A lone tryptophan sits at one end of a flat run of β-strands, rich in glycine, alanine and valine, on our target, a YadA-like family protein from Gammaproteobacteria. The binder is an 89-residue, three-helix minibinder. Every structure here is predicted, and every change in binding is computed, not measured.

Target sequence: MGAIDDRVTNLGDQMQQAFYDTNQRIDDVKKHANAGIAAAMALEAAPYLAGKYTYAVGAAYHGGENAVGVTLRKTADNGRWSLSGGVAAASQGDPSFRVGLSGSFN

Starting binder: DLAEFFRRLMRLMVQFMDEAVDVLDRLEKSGDREAMRREAANMVRSMENAFRSEFERMREAYEKNRNRRDRLEAFAEAAREMLRFIARQ

In silico complex, binder last:
Amino acid sequence: MGAIDDRVTNLGDQMQQAFYDTNQRIDDVKKHANAGIAAAMALEAAPYLAGKYTYAVGAAYHGGENAVGVTLRKTADNGRWSLSGGVAAASQGDPSFRVGLSGSFN
Amino acid sequence: DLAEFFRRLMRLMVQFMDEAVDVLDRLEKSGDREAMRREAANMVRSMENAFRSEFERMREAYEKNRNRRDRLEAFAEAAREMLRFIARQ
Repeated sequence: MGAIDDRVTNLGDQMQQAFYDTNQRIDDVKKHANAGIAAAMALEAAPYLAGKYTYAVGAAYHGGENAVGVTLRKTADNGRWSLSGGVAAASQGDPSFRVGLSGSFN
Repeated sequence: DLAEFFRRLMRLMVQFMDEAVDVLDRLEKSGDREAMRREAANMVRSMENAFRSEFERMREAYEKNRNRRDRLEAFAEAAREMLRFIARQ
């Protein structure tokens, strides 16, 4: 039994471990992606009310992952534009935020 | 702690909203559309930088808390406090 047989066995074990590690990374990426989608879904639109701050709270589920979010909106006194912002936390990954500007025509 | 991290992010959002509303209102009244577009882009970029900076400062504490229930509970606590604050306004 030679050193070559030991080297072939060790390479085989290393290859199997690499496949296993890669599959774990793929699964982790899927979980983080699904959680990010859940976070985006949880950012519910707050109502438009002229001259007011308004809010919304949301929760979402996607692909086995959960998220909750809060949105805040300020609509101008004349009602012509709104600024919104939101923060969400999901069961996986970093927190999310967004901002948006919207308006209307007469 | 984790709830404090979420409270800081939410306060950052509220501060951004207050400042941005004032600037956009003035620019809309001025009628200068190019200035309004430019300032809106700057505000988004500034908010993104502030948010990322705050998260990086607290990243270690956030990642140590692997229990997803603790994360969602901390977020809910911070959200309740922010909503109470807004309701007093």

Each candidate is made from the best design so far, called the parent, and compared with it.

## Candidate 1: position 9

Can you tell whether L9→Y loses or gains affinity?

Prediction: It loses affinity. The binder's L9, on helix 1, only grazes target V87. With tyrosine, no reliable complex emerges, perhaps because the larger, polar-tipped ring fits poorly.

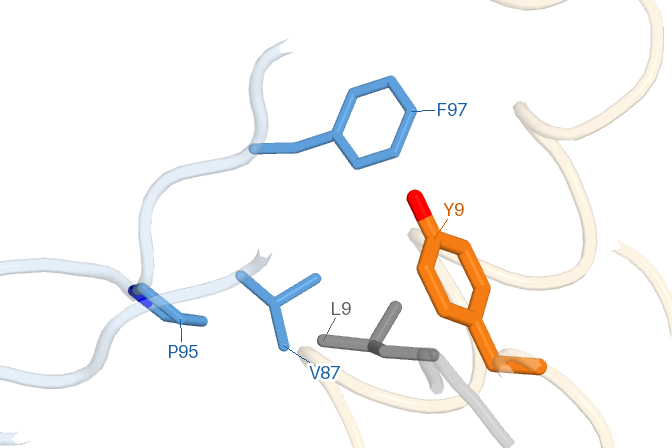
L9→Y, with the old side chain gray, the new one orange, and target V87, P95 and F97 blue. Throughout, dashed lines are the polar contacts of just the one model drawn; a bond that most other predictions lack is treated as absent in the text.

## Candidate 2: positions 51, 79 and 83

With F51→I, A79→Y and L83→K, would the binder hold the target more firmly?

Prediction: No, less firmly. In the parent, F51 lies against target F97 and L83 against target Y55, while A79 has no stable partner. The candidate cannot be placed with confidence. Disturbing two hydrophobic contacts could explain that, but no mutation is isolated.

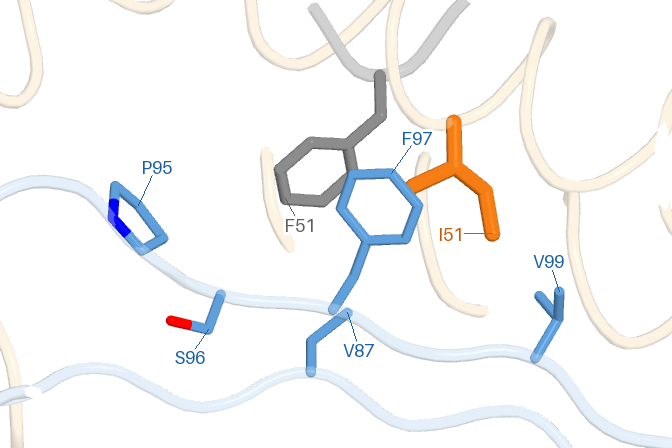
F51→I near target V87, P95, F97 and V99.

## Candidate 3: positions 17, 72 and 75

Judge M17→I, L72→R and F75→L together: does binding drop?

Prediction: Yes, it drops. Binder M17 touches target L72, R73, L83 and S84; binder L72 meets target A90; and binder F75 covers target V68 to V70 and V87 to A89. The candidate has no dependable binding position, and any of the mutations could be responsible.

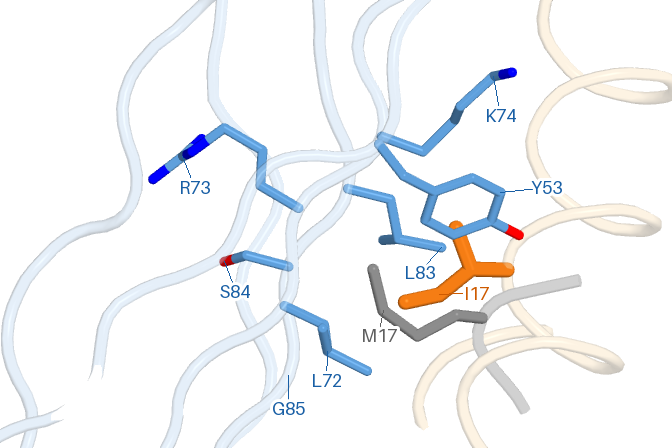
M17→I among target L72, R73, L83 and S84.

## Candidate 4: position 75

Can F75→L alone be regarded as beneficial for engaging the target?

Prediction: No, it is detrimental. The parent's ring spans two target strands, where G69, A88 and A89 leave a shallow surface. Leucine probably covers it less well, though the resulting complex is too uncertain to inspect.

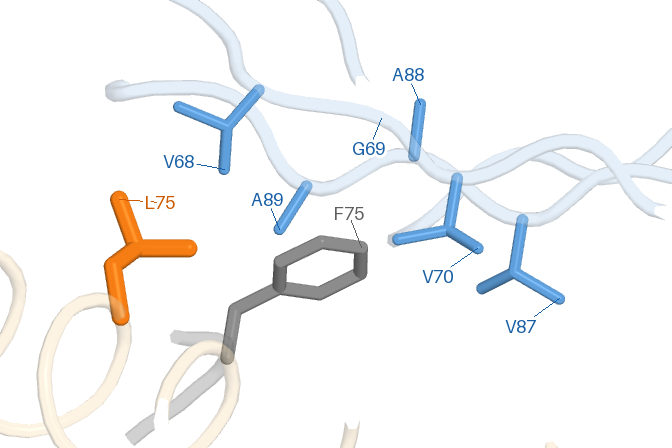
F75→L laid onto the parent's pose, by target V68 to V70 and V87 to A89.

## Candidate 5: position 28

Does E28→Q cost us anything in binding?

Prediction: Yes, binding weakens. Binder E28 forms a salt bridge with target R80 and a hydrogen bond to target W81, whereas the candidate finds no convincing fit. Glutamine is similar in size but neutral, suggesting that the negative charge matters.

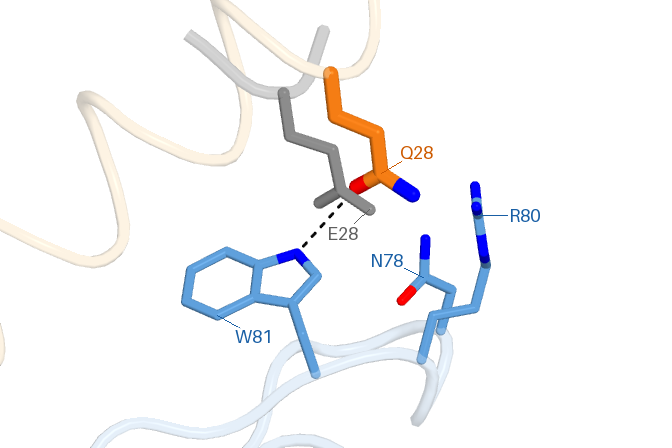
E28→Q beside target N78, R80 and W81.

## Candidate 6: position 36

Would you say M36→F loses or gains affinity?

Prediction: It gains affinity. On binder helix 2, methionine makes no lasting contact, but phenylalanine rests against target W81, whose broad ring plausibly suits an aromatic neighbor. Binder R71 also gains a hydrogen bond to the backbone of target G93. This candidate becomes the parent.

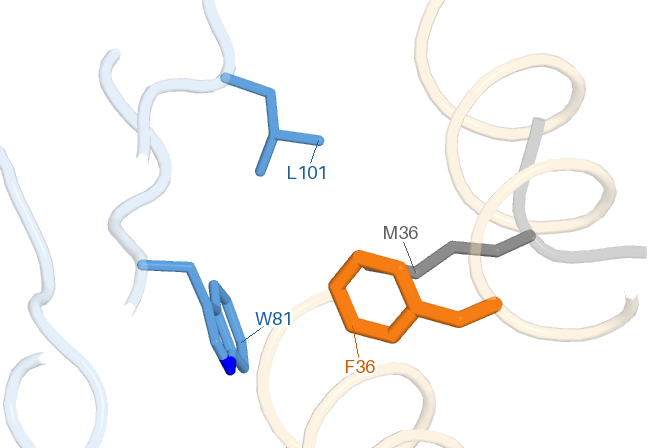
M36→F beside target W81 and L101.

## Candidate 7: position 14

Would V14→F give the binder a firmer hold?

Prediction: Yes, a firmer one. Valine on binder helix 1 scarcely reaches target Y53 and L72, while phenylalanine settles against both. The larger side chain appears to fill a hydrophobic gap. F14 is carried forward alongside F36.

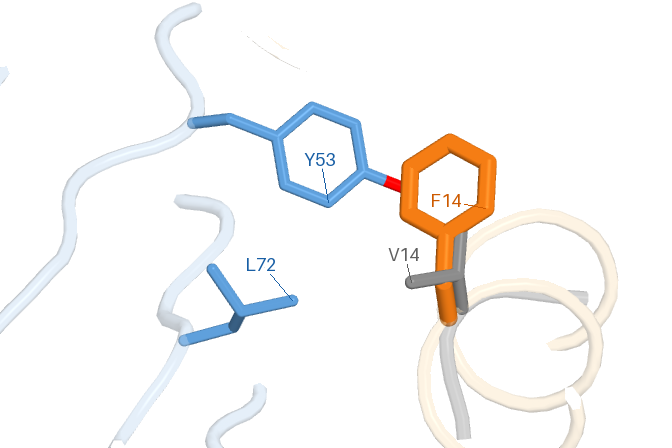
V14→F beside target Y53 and L72.

## Candidate 8: positions 63, 71 and 75

Consider E63→R, R71→Y and F75→L: does binding fall?

Prediction: No, it holds steady. Binder R63 removes a like charge near target D94 but finds no partner. Binder position 71 goes from brushing target A90 to G93 to resting on target P95. Binder L75 gives up target G69 and V70. The other mutations, or the improved parent, may cushion the leucine. None is kept.

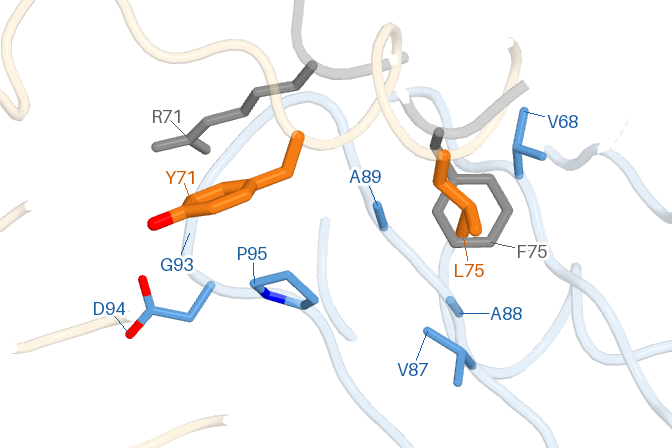
F75→L and R71→Y near target V68, V87, A89 and P95.

## Candidate 9: positions 36, 44 and 68

Is the combination of F36→L, V44→W and R68→S beneficial for binding?

Prediction: No, it is detrimental. Binder position 36 loses target W81 and L101, and position 68 loses its hydrogen bond to target N66. Binder W44 reaches target F97 as well as V99, but binder D18 stops hydrogen bonding to target Y53. Losing the F36 ring is a plausible, unproven cause.

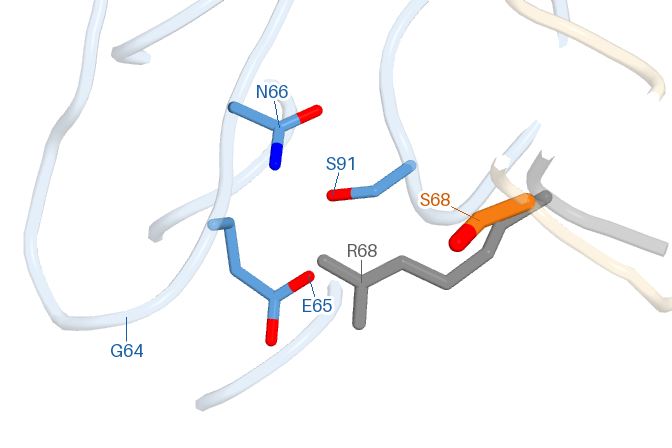
R68→S near target G64, E65, N66 and S91.

## Candidate 10: position 68

Does R68→N carry a cost in binding?

Prediction: No cost; binding holds. Asparagine on binder helix 3 keeps contact with target S91 but drops the hydrogen bond to target N66, which therefore seems dispensable. The parent stays.

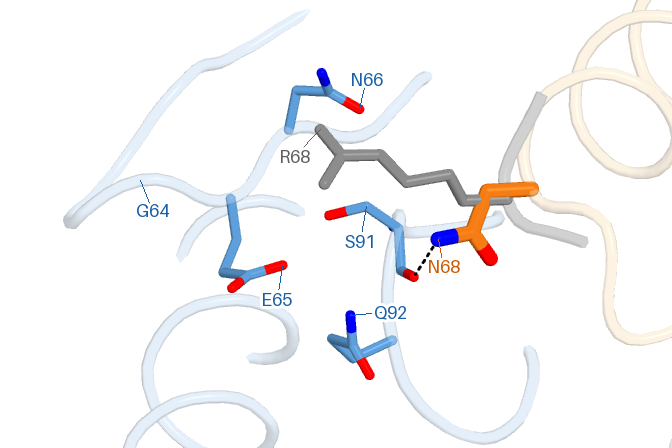
R68→N near target N66, S91 and Q92.

## Candidate 11: position 82

Does affinity rise or fall with M82→L?

Prediction: Neither. Both hydrophobic side chains merely skim target L72, so little seems to depend on the choice. The binder keeps M82.

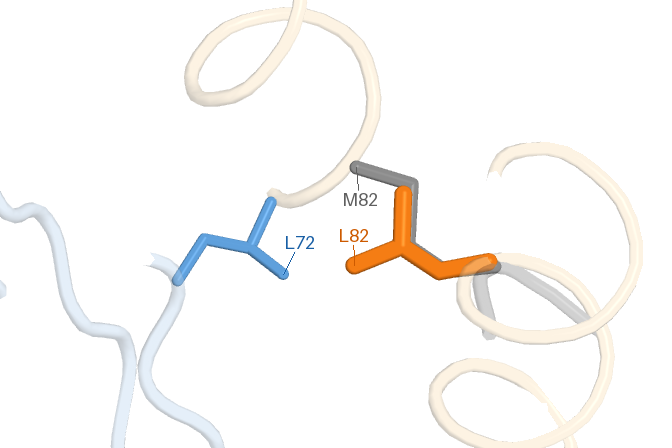
M82→L beside target L72.

## Candidate 12: positions 28, 51 and 75

Would a binder carrying E28→L, F51→M and F75→M grip more firmly?

Prediction: No, far less firmly. Binder L28 still touches target W81 but forfeits the hydrogen bonds to it and to N78. Binder M51 keeps target F97 but loses V87, and binder M75 loses target A88. Removing a polar anchor and two rigid rings may compound the damage, but their shares cannot be separated.

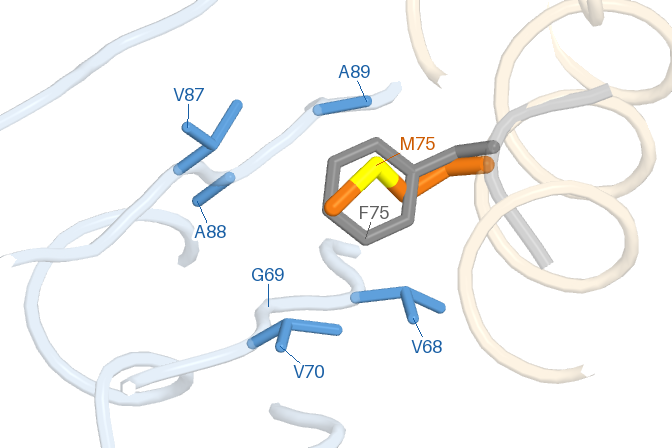
F75→M over target V68 to V70 and V87 to A89.

## Candidate 13: positions 17, 28 and 44

Weigh M17→I, E28→D and V44→L: does binding drop?

Prediction: No, it climbs. Binder I17 retains target L72 and S84 while releasing R73 and L83. The shorter binder D28 preserves the charge and the hydrogen bonds to target N78 and W81. Binder L44 extends beyond target V99 to G100. Elsewhere, binder D18 and I86 gain packing against target Y53. A snugger overall fit is plausible, though no single mutation can take credit. All three enter the parent.

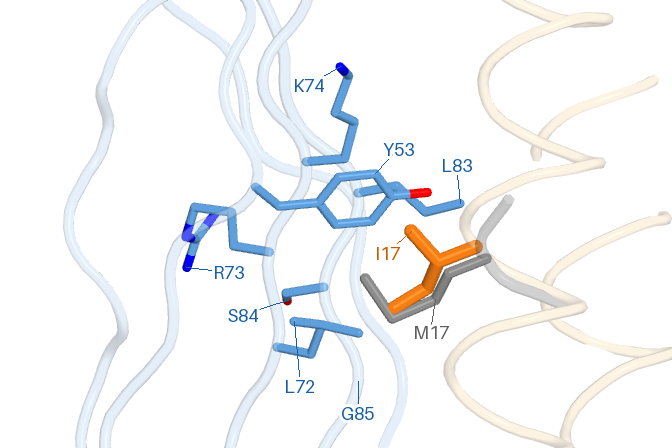
M17→I among target Y53, L72, L83 and S84.

## Candidate 14: position 75

Can F75→W be counted as a benefit to binding?

Prediction: No, it is detrimental. Tryptophan adds a hydrogen bond to the backbone of target V68 but loses G69 and V70, and binder I86 loses target Y53 and L72. Phenylalanine's advantage seems to lie in its shape, since more bulk does not help.

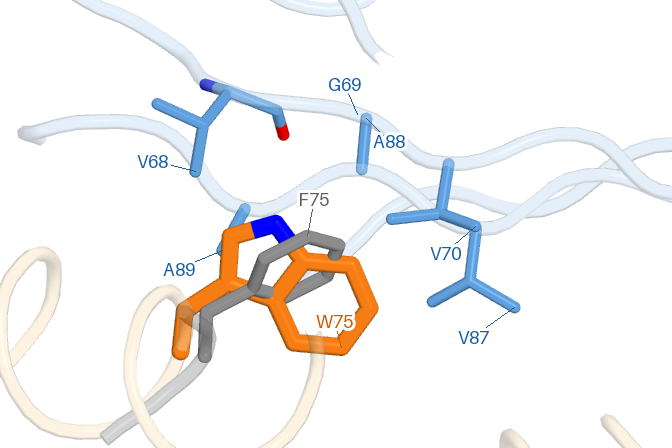
F75→W over target V68 to V70 and V87 to A89.

## Candidate 15: positions 68, 72 and 83

Do R68→N, L72→R and L83→A cost us any binding?

Prediction: Yes, binding weakens. Binder N68 gains a hydrogen bond to the backbone of target S91. However, binder R72 leaves target A89 and A90, and binder A83 no longer reaches target Y55. The new polar contact apparently cannot repay the lost hydrophobic packing.

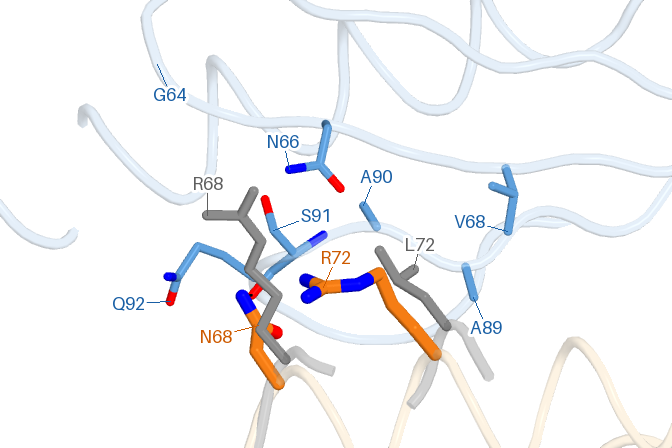
L72→R and R68→N near target N66, A89, A90 and S91.

## Candidate 16: position 21

Can you say whether V21→M gains or loses affinity?

Prediction: Neither gain nor loss. Methionine on binder helix 1 keeps valine's contacts with target K74, W81 and L83 and adds A76. The contacts do not clearly explain why this brings no benefit. V21 stays.

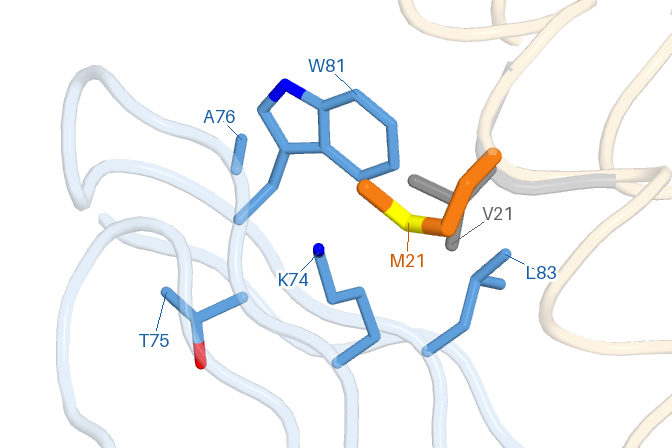
V21→M among target K74, A76, W81 and L83.

## Candidate 17: position 72

With L72→R alone, would the binder hold on more firmly?

Prediction: No, about as firmly as before. Arginine trades target A89 and A90 for contact with V68 and a hydrogen bond to N66, and is not kept. Since R68→N is also neutral alone, albeit in an earlier parent, suspicion for candidate 15 falls on L83→A or on the combination.

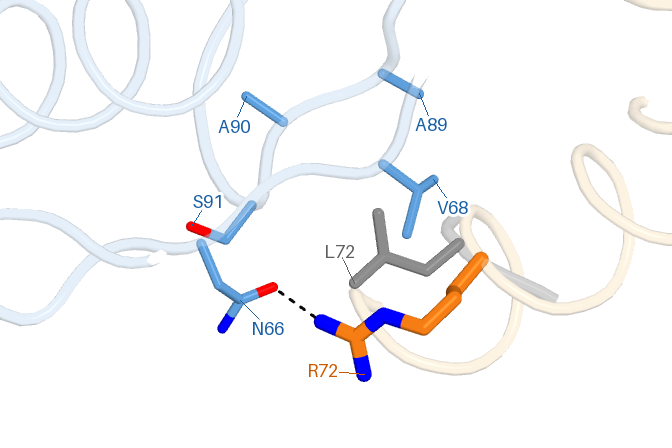
L72→R near target N66, V68, A89 and A90.

## What the target wants

The best design is candidate 13, which carries V14→F, M17→I, E28→D, M36→F and V44→L. It is predicted to bind far better than the start, with a confidently modelled interface.

Final binder: DLAEFFRRLMRLMFQFIDEAVDVLDRLDKSGDREAFRREAANMLRSMENAFRSEFERMREAYEKNRNRRDRLEAFAEAAREMLRFIARQ

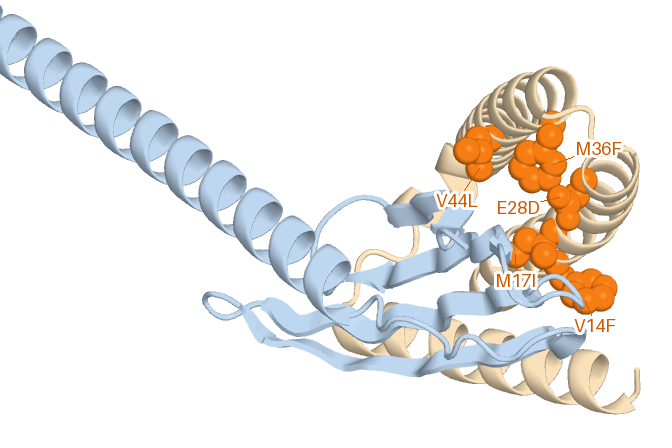
The final complex, with the target pale blue, the binder pale orange and the mutated side chains as orange spheres.

The predictions favor hydrophobic coverage of the strands, especially by phenylalanine. Binder F14 against target Y53 and L72, and binder F36 against target W81, each help as single mutations. Binder F75 suits the shallow patch around target G69 and A88 better than leucine or tryptophan does. At binder position 28, the predictions favor an acidic side chain that hydrogen bonds to target N78 and W81.

Evidence from combined mutations is less certain, but supports keeping binder F51 on target F97 and binder L83 on target Y55, and taking binder I17, D28 and L44 together. Binder positions 21, 68, 72 and 82 tolerate the single substitutions tried. The predictions argue against tyrosine at binder position 9, removing the charge at 28, and giving up the well-seated phenylalanines.